# Side-chain swaps in a minibinder against an ABC transporter ATP-binding protein

The target was the ATP-binding protein of a putative branched-chain amino acid ABC transporter.

Target sequence: MTDLLTIENLRAGYGQAVVLPNMSLALPEGQVLALLGRNGTGKTTLINSIVGVTRRFQGKLALAGTDITSLRADQRARAGIGWVPQERNIFRSLTVEENMTAVAQPGPWTVERVYQMFPRLKERRNNFGNQLSGGEQQMLAIGRALTLNPKVLLLDEPTEGLAPIIVEELLAAIGTISRAGGLCSIIVEQHAQKLLALADRVVILERGTIVHDAPSSDLKADPAPLERHLGVSSAAAH

Starting binder sequence: EEEEKEEKLEELQKLVEELIEEAEEEGKKKFIYLLAIAYLILVRNLFDKKINVEAVLDDIKEMIENEEEEEEE

All structures and outcomes described here were computed predictions, and none was confirmed by experiment.

Step 1. The first swap, Glu54→Arg, reversed a charge on the binder's third helix, where the glutamate had no stable contact with the target. Predicted binding was essentially unchanged, and the starting design remained the current lead. Arginine found no partner either, which probably explains why the charge mattered so little.

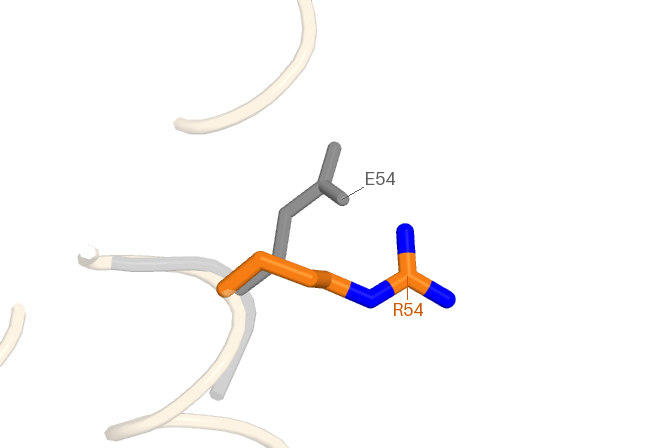
Glu54→Arg, with the old side chain in gray and the new in orange; target residues, blue in other close-ups, are too distant to appear. The close-ups each come from a single predicted structure, whose polar contacts are dashed; a bond that most other predictions lack is treated as absent in the text.

Step 2. Leu34→Glu/Leu40→Ala altered two leucines of the second helix, the first lying against target Asn89 and Phe91 and the second against target Arg78. The result was a poorer predicted binder and was discarded. It could not be placed on the target with confidence. Loss of hydrophobic surface was a plausible cause, although the two swaps could not be judged separately.

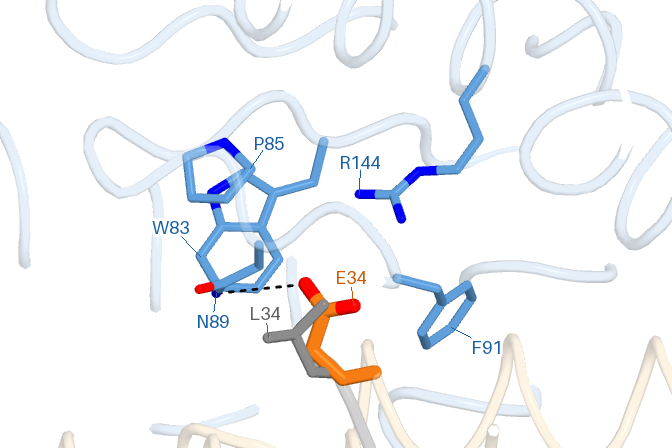
Leu34→Glu beside target Trp83, Pro85, Asn89, Phe91 and Arg144.

Step 3. Tyr33→Glu replaced a second-helix ring that rested on target Val51, Ala77 and Trp83 and hydrogen-bonded to the backbone of Ile81. The swap was expected to reduce affinity and was dropped. No reliable binding arrangement emerged, perhaps because a carboxylate is costly to bury among nonpolar side chains and cannot fill the space of a ring.

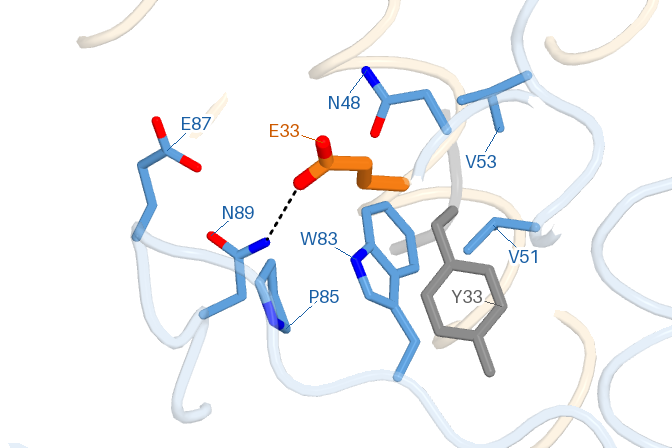
Tyr33→Glu among target residues including Val51, Val53 and Trp83.

Step 4. Ala36→Gly removed a second-helix methyl group that touched target Ala73 and Asp74. This brought a predicted gain, and the variant became the current lead. Glycine only grazed target Asp74 and Arg78, but binder Glu17 and Ile20 on the first helix now reached target Arg72, while binder Lys29, Ile32 and Tyr39 lost contacts. Removing the methyl may have let the binder settle at a more favorable angle.

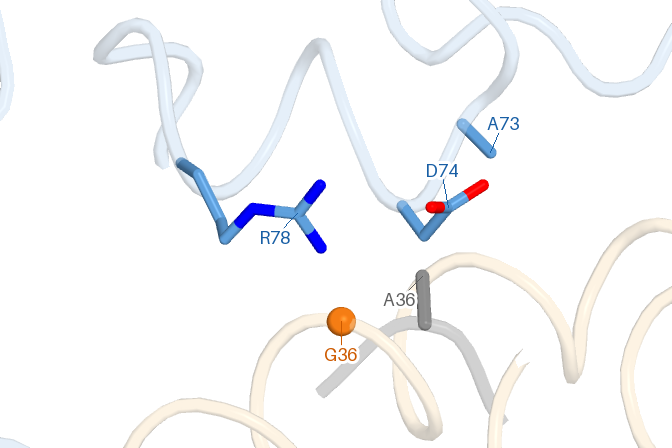
Ala36→Gly with target Ala73, Asp74 and Arg78.

Step 5. On the second helix, Lys30→Arg exchanged the residue that formed a salt bridge with target Glu87. The variant was level with the current lead by the score and was not adopted. Arginine preserved the bridge and also leaned on target Trp83, suggesting that either positive side chain could serve.

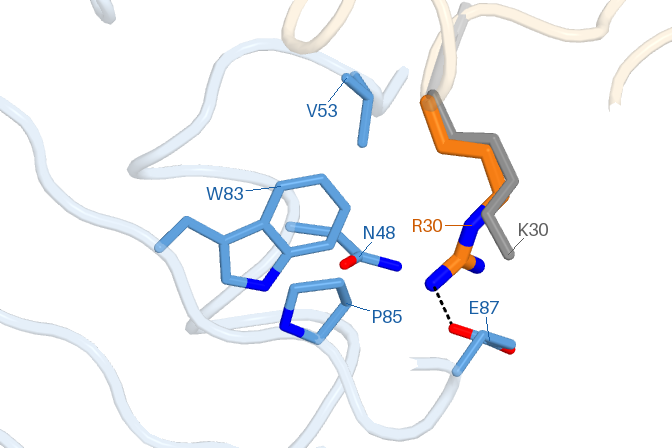
Lys30→Arg near target Trp83, Pro85 and Glu87.

Step 6. Leu34→Phe introduced a ring where leucine had touched target Asn89. There was neither a predicted gain nor a loss, so leucine stayed. Phenylalanine reached target Trp83 and Pro85 as well as Asn89, while binder Glu70 came close to the like-charged target Glu87. The site seemed to accept a larger hydrophobic group without rewarding it.

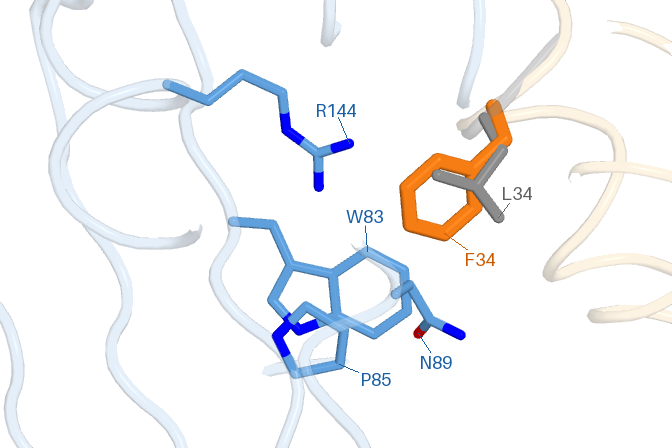
Leu34→Phe with target Trp83, Pro85, Asn89 and Arg144.

Step 7. Ile51→Val shortened a binder loop residue that sat against target Leu94, Glu98 and Ala102. Expected affinity remained about the same, and isoleucine was retained. Valine kept only the contact with Ala102, so a smaller branched side chain was apparently sufficient here.

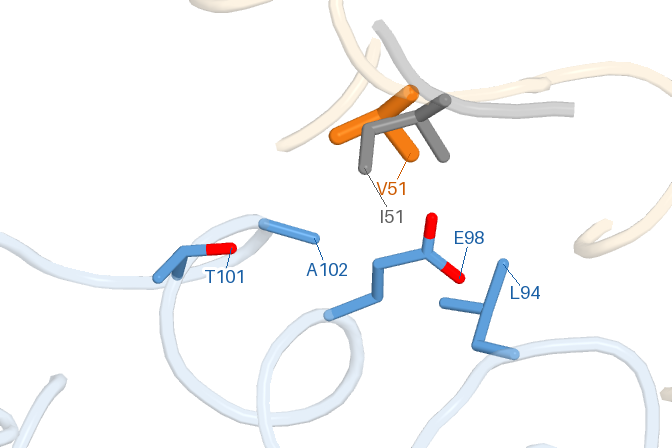
Ile51→Val beside target Leu94, Glu98, Thr101 and Ala102.

Step 8. Lys30→Leu/Ile51→Gly changed both the partner of target Glu87 and the loop residue facing target Leu94, Glu98 and Ala102. Predicted binding was weaker, and the pair was rejected. Leucine touched target Trp83 but could form no salt bridge, and glycine made no lasting contact. Either loss, or a more flexible loop, could have been responsible.

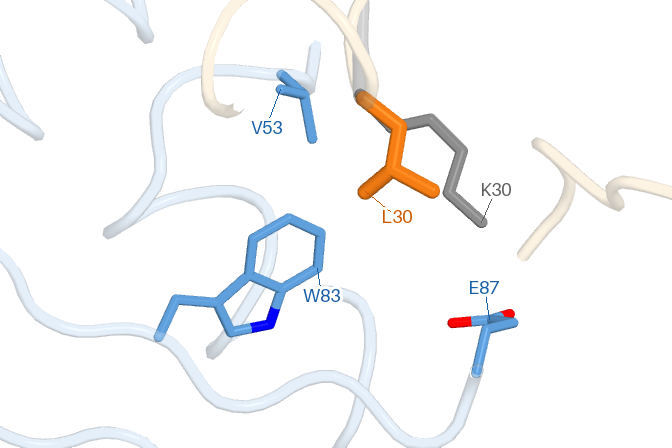
Lys30→Leu with target Val53, Trp83 and Glu87.

Step 9. Met63→Phe replaced a third-helix side chain in contact with target Asn89 and Phe91. It gave a comparable predicted binder, leaving the current lead in place. The ring lay against target Asn89, Ile90 and Arg92, probably trading one patch of contact for another of similar value.

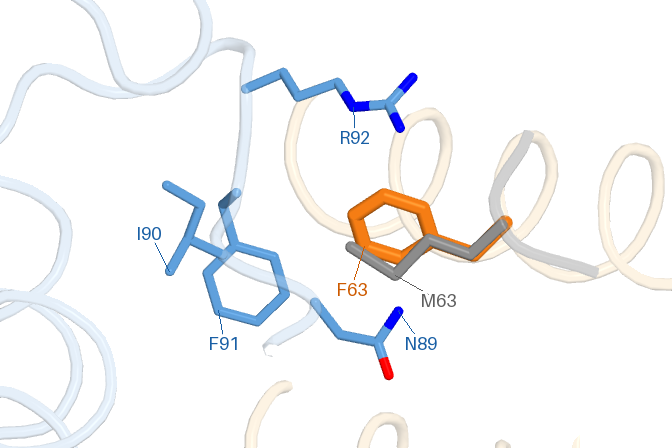
Met63→Phe alongside target Asn89, Ile90, Phe91 and Arg92.

Step 10. Glu17→Trp acted on the first helix, where glutamate formed a salt bridge with target Arg72 but also lay near the negative Asp74. The variant was inferior by the score and was set aside. Tryptophan merely brushed Arg72, which suggested that the bridge had been worth more than any relief from repulsion.

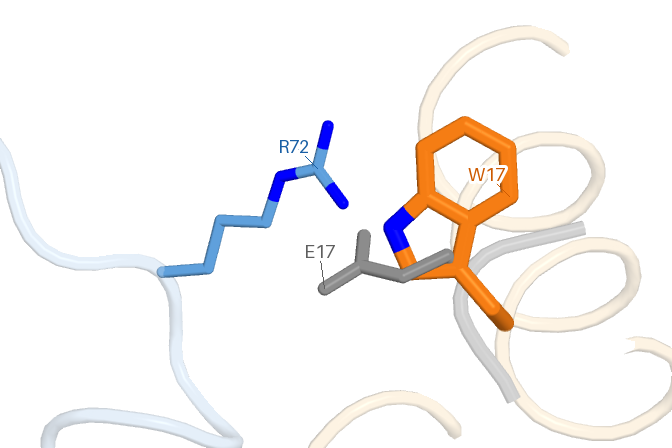
Glu17→Trp next to target Arg72.

Step 11. Asp59→Tyr exchanged a third-helix residue that touched target Phe91 and Ser93 and hydrogen-bonded to the Ser93 side chain and the backbone of Arg92 and Ser93. Predicted binding hardly moved, and aspartate was kept. Tyrosine only skimmed target Ile90, Phe91 and Arg92. New contacts from binder Tyr33 and Leu34 may have compensated, but the contacts did not clearly explain why the hydrogen bonds were dispensable.

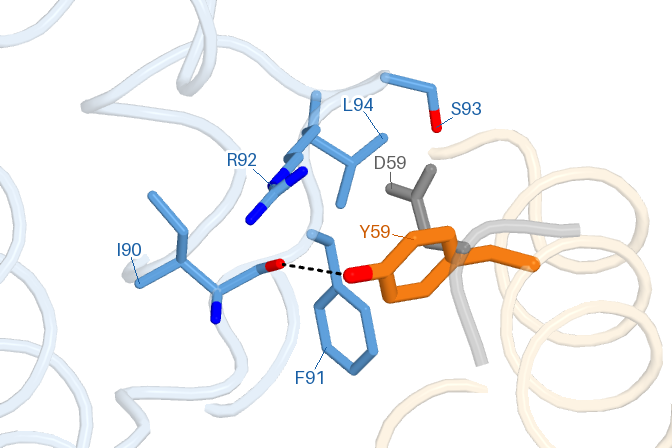
Asp59→Tyr beside the target loop from Ile90 to Leu94.

Step 12. Tyr33→Met put a flexible nonpolar chain in place of the ring, which in the current lead touched target Val51, Ala77 and Trp83 and hydrogen-bonded to the backbone of Ile81 and Trp83. A predicted loss followed, so tyrosine stayed. Methionine still met Val51 and Trp83 but lacked the other interactions, and binder Ile20 withdrew from target Arg72 and Asp74. Taken with step 3, this implied that the site favored a bulky ring able to hydrogen-bond.

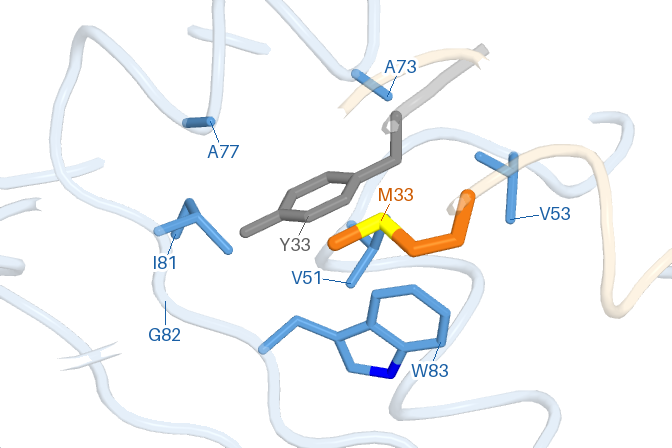
Tyr33→Met among target residues including Val51, Ala77, Ile81 and Trp83.

Step 13. Arg44→Lys conserved the charge of a second-helix residue that hydrogen-bonded to the backbone of target Thr101 and Ala104. Predicted binding was far stronger, and this variant became the current lead. Lysine bonded to the same backbone positions, while binder Asn45 gained a hydrogen bond to the backbone of target Ala102 and binder Leu34 regained target Phe91. Binder Ile37 lost touch with target Val103. The slimmer side chain may have allowed the helix to seat better, although these modest changes did not fully explain so large an effect.

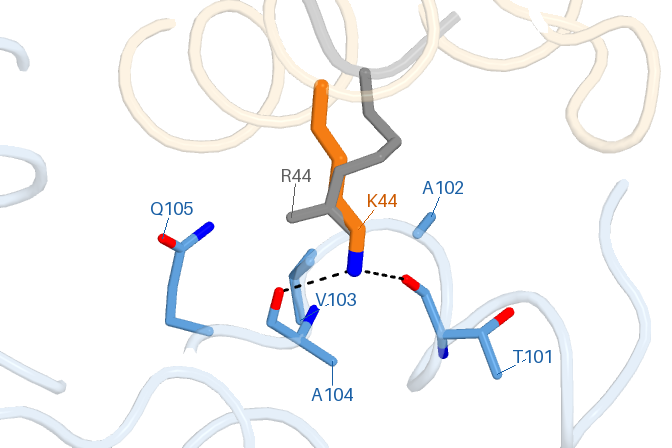
Arg44→Lys with target residues Thr101 to Gln105.

Step 14. Leu40→Ile/Val43→Glu combined two swaps on the second helix, where leucine had rested on target Arg78 and valine had no regular partner. The pair was expected to enhance affinity and was carried forward in the current lead. Isoleucine touched target Leu148 as well as Arg78, and glutamate formed a salt bridge with Arg78. The added packing and the charge pairing were both plausible contributors, but neither was tested alone.

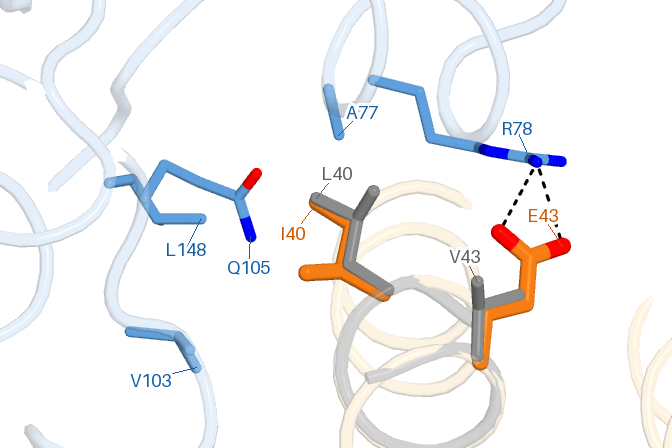
Leu40→Ile/Val43→Glu near target Arg78, Gln105 and Leu148.

Step 15. Asp58→Asn neutralized a third-helix residue that made no persistent contact with the target. The designs were about equal by the score, and the swap was not kept. Asparagine likewise stayed clear of the target, consistent with a position outside the interface.

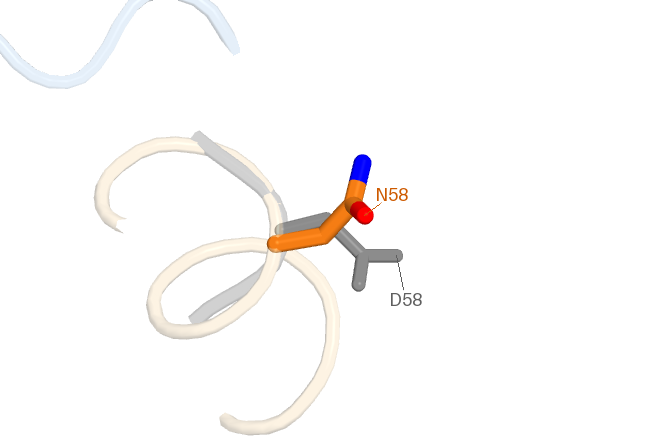
Asp58→Asn, with no target residue near enough to be drawn.

Step 16. Glu70→Ala removed a charge near the end of the third helix, where the current lead had no stable target contact. Expected affinity was little altered, and the current lead stood. Alanine also lacked a partner, so this position probably contributed little to recognition.

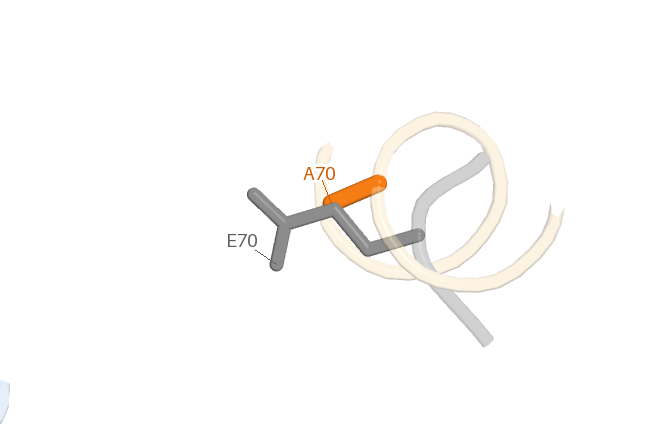
Glu70→Ala, with no target residue within drawing distance.

Step 17. Glu43→Asn/Asn45→Gln changed the second-helix residues that respectively bridged to target Arg78 and hydrogen-bonded to the backbone of target Ala102. This produced a poorer predicted binder, which was discarded. Neither new side chain held a contact, and binder Lys30 parted from target Trp83. Asparagine lacks the charge for a salt bridge, and glutamine may have been too long for the backbone bond, but their shares of the loss remained unknown.

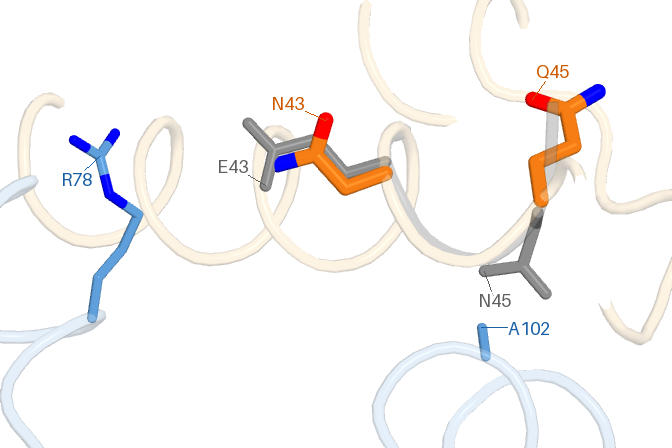
Glu43→Asn/Asn45→Gln with target Arg78 and Ala102.

Step 18. Ile40→Tyr placed an aromatic side chain where isoleucine had lain against target Arg78 and Leu148. The outcome was a predicted loss, and isoleucine was retained. Tyrosine kept both partners, reached target Gln105 and hydrogen-bonded to the backbone of Arg78. The added contacts did not account for the result, though crowding by the larger ring was a possibility.

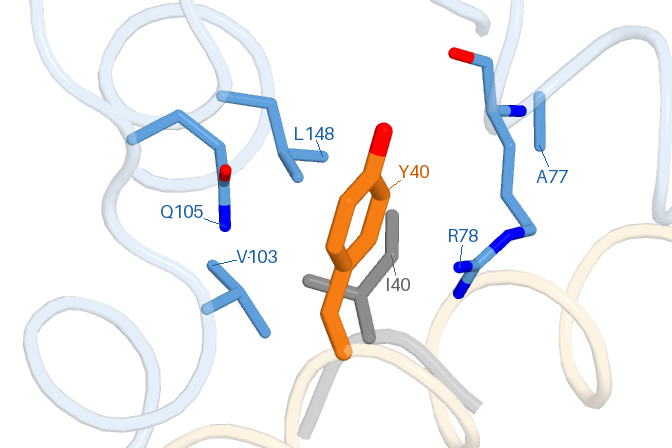
Ile40→Tyr among target Ala77, Arg78, Val103, Gln105 and Leu148.

The best design overall was the one from step 14, carrying Ala36→Gly/Leu40→Ile/Val43→Glu/Arg44→Lys. It was far superior to the starting design by the score, and its interface was predicted with confidence.

Final binder sequence: EEEEKEEKLEELQKLVEELIEEAEEEGKKKFIYLLGIAYIILEKNLFDKKINVEAVLDDIKEMIENEEEEEEE

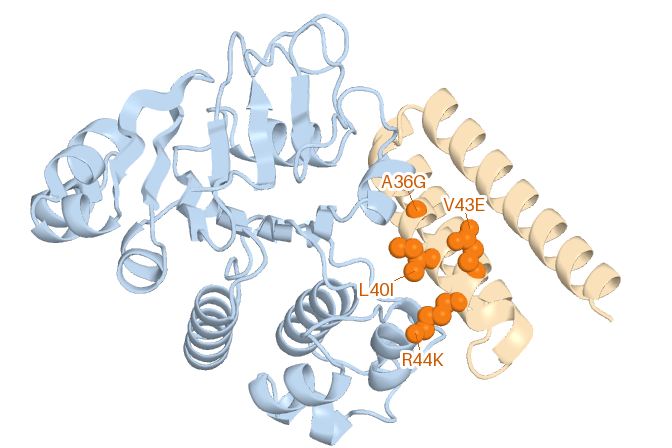
The final complex, with the target in pale blue, the binder in pale orange and side chains that differ from the start as orange spheres.

Against this target, the predictions favored a hydrophobic face on the binder's second helix, bordered by matched charges and hydrogen bonds to the target backbone. Binder Tyr33 supplied both packing and hydrogen bonding in the site around target Val51, Ala77, Ile81 and Trp83. Binder Leu34, Ile37, Ile41, Val56 and Ile60 gathered around target Phe91, although only Leu34 among them was varied. Fit appeared to matter more than bulk, with glycine preferred to alanine at binder position 36 and lysine strongly preferred to arginine at 44. Target Arg78 was best served by binder Ile40 together with Glu43. Elsewhere on the binder, the predictions supported an acid at 17 for target Arg72 and, less directly, a base at 30 for target Glu87, asparagine at 45 and a branched nonpolar residue at 51.

The predictions disfavored glutamate or methionine at binder position 33, tryptophan at 17 and tyrosine at 40, as well as the paired swaps that stripped hydrophobic bulk or polar contacts from positions 34 and 40, 30 and 51, or 43 and 45. Aromatic rings at 34, 59 and 63, and charge changes at the noncontacting positions 54, 58 and 70, offered no predicted advantage.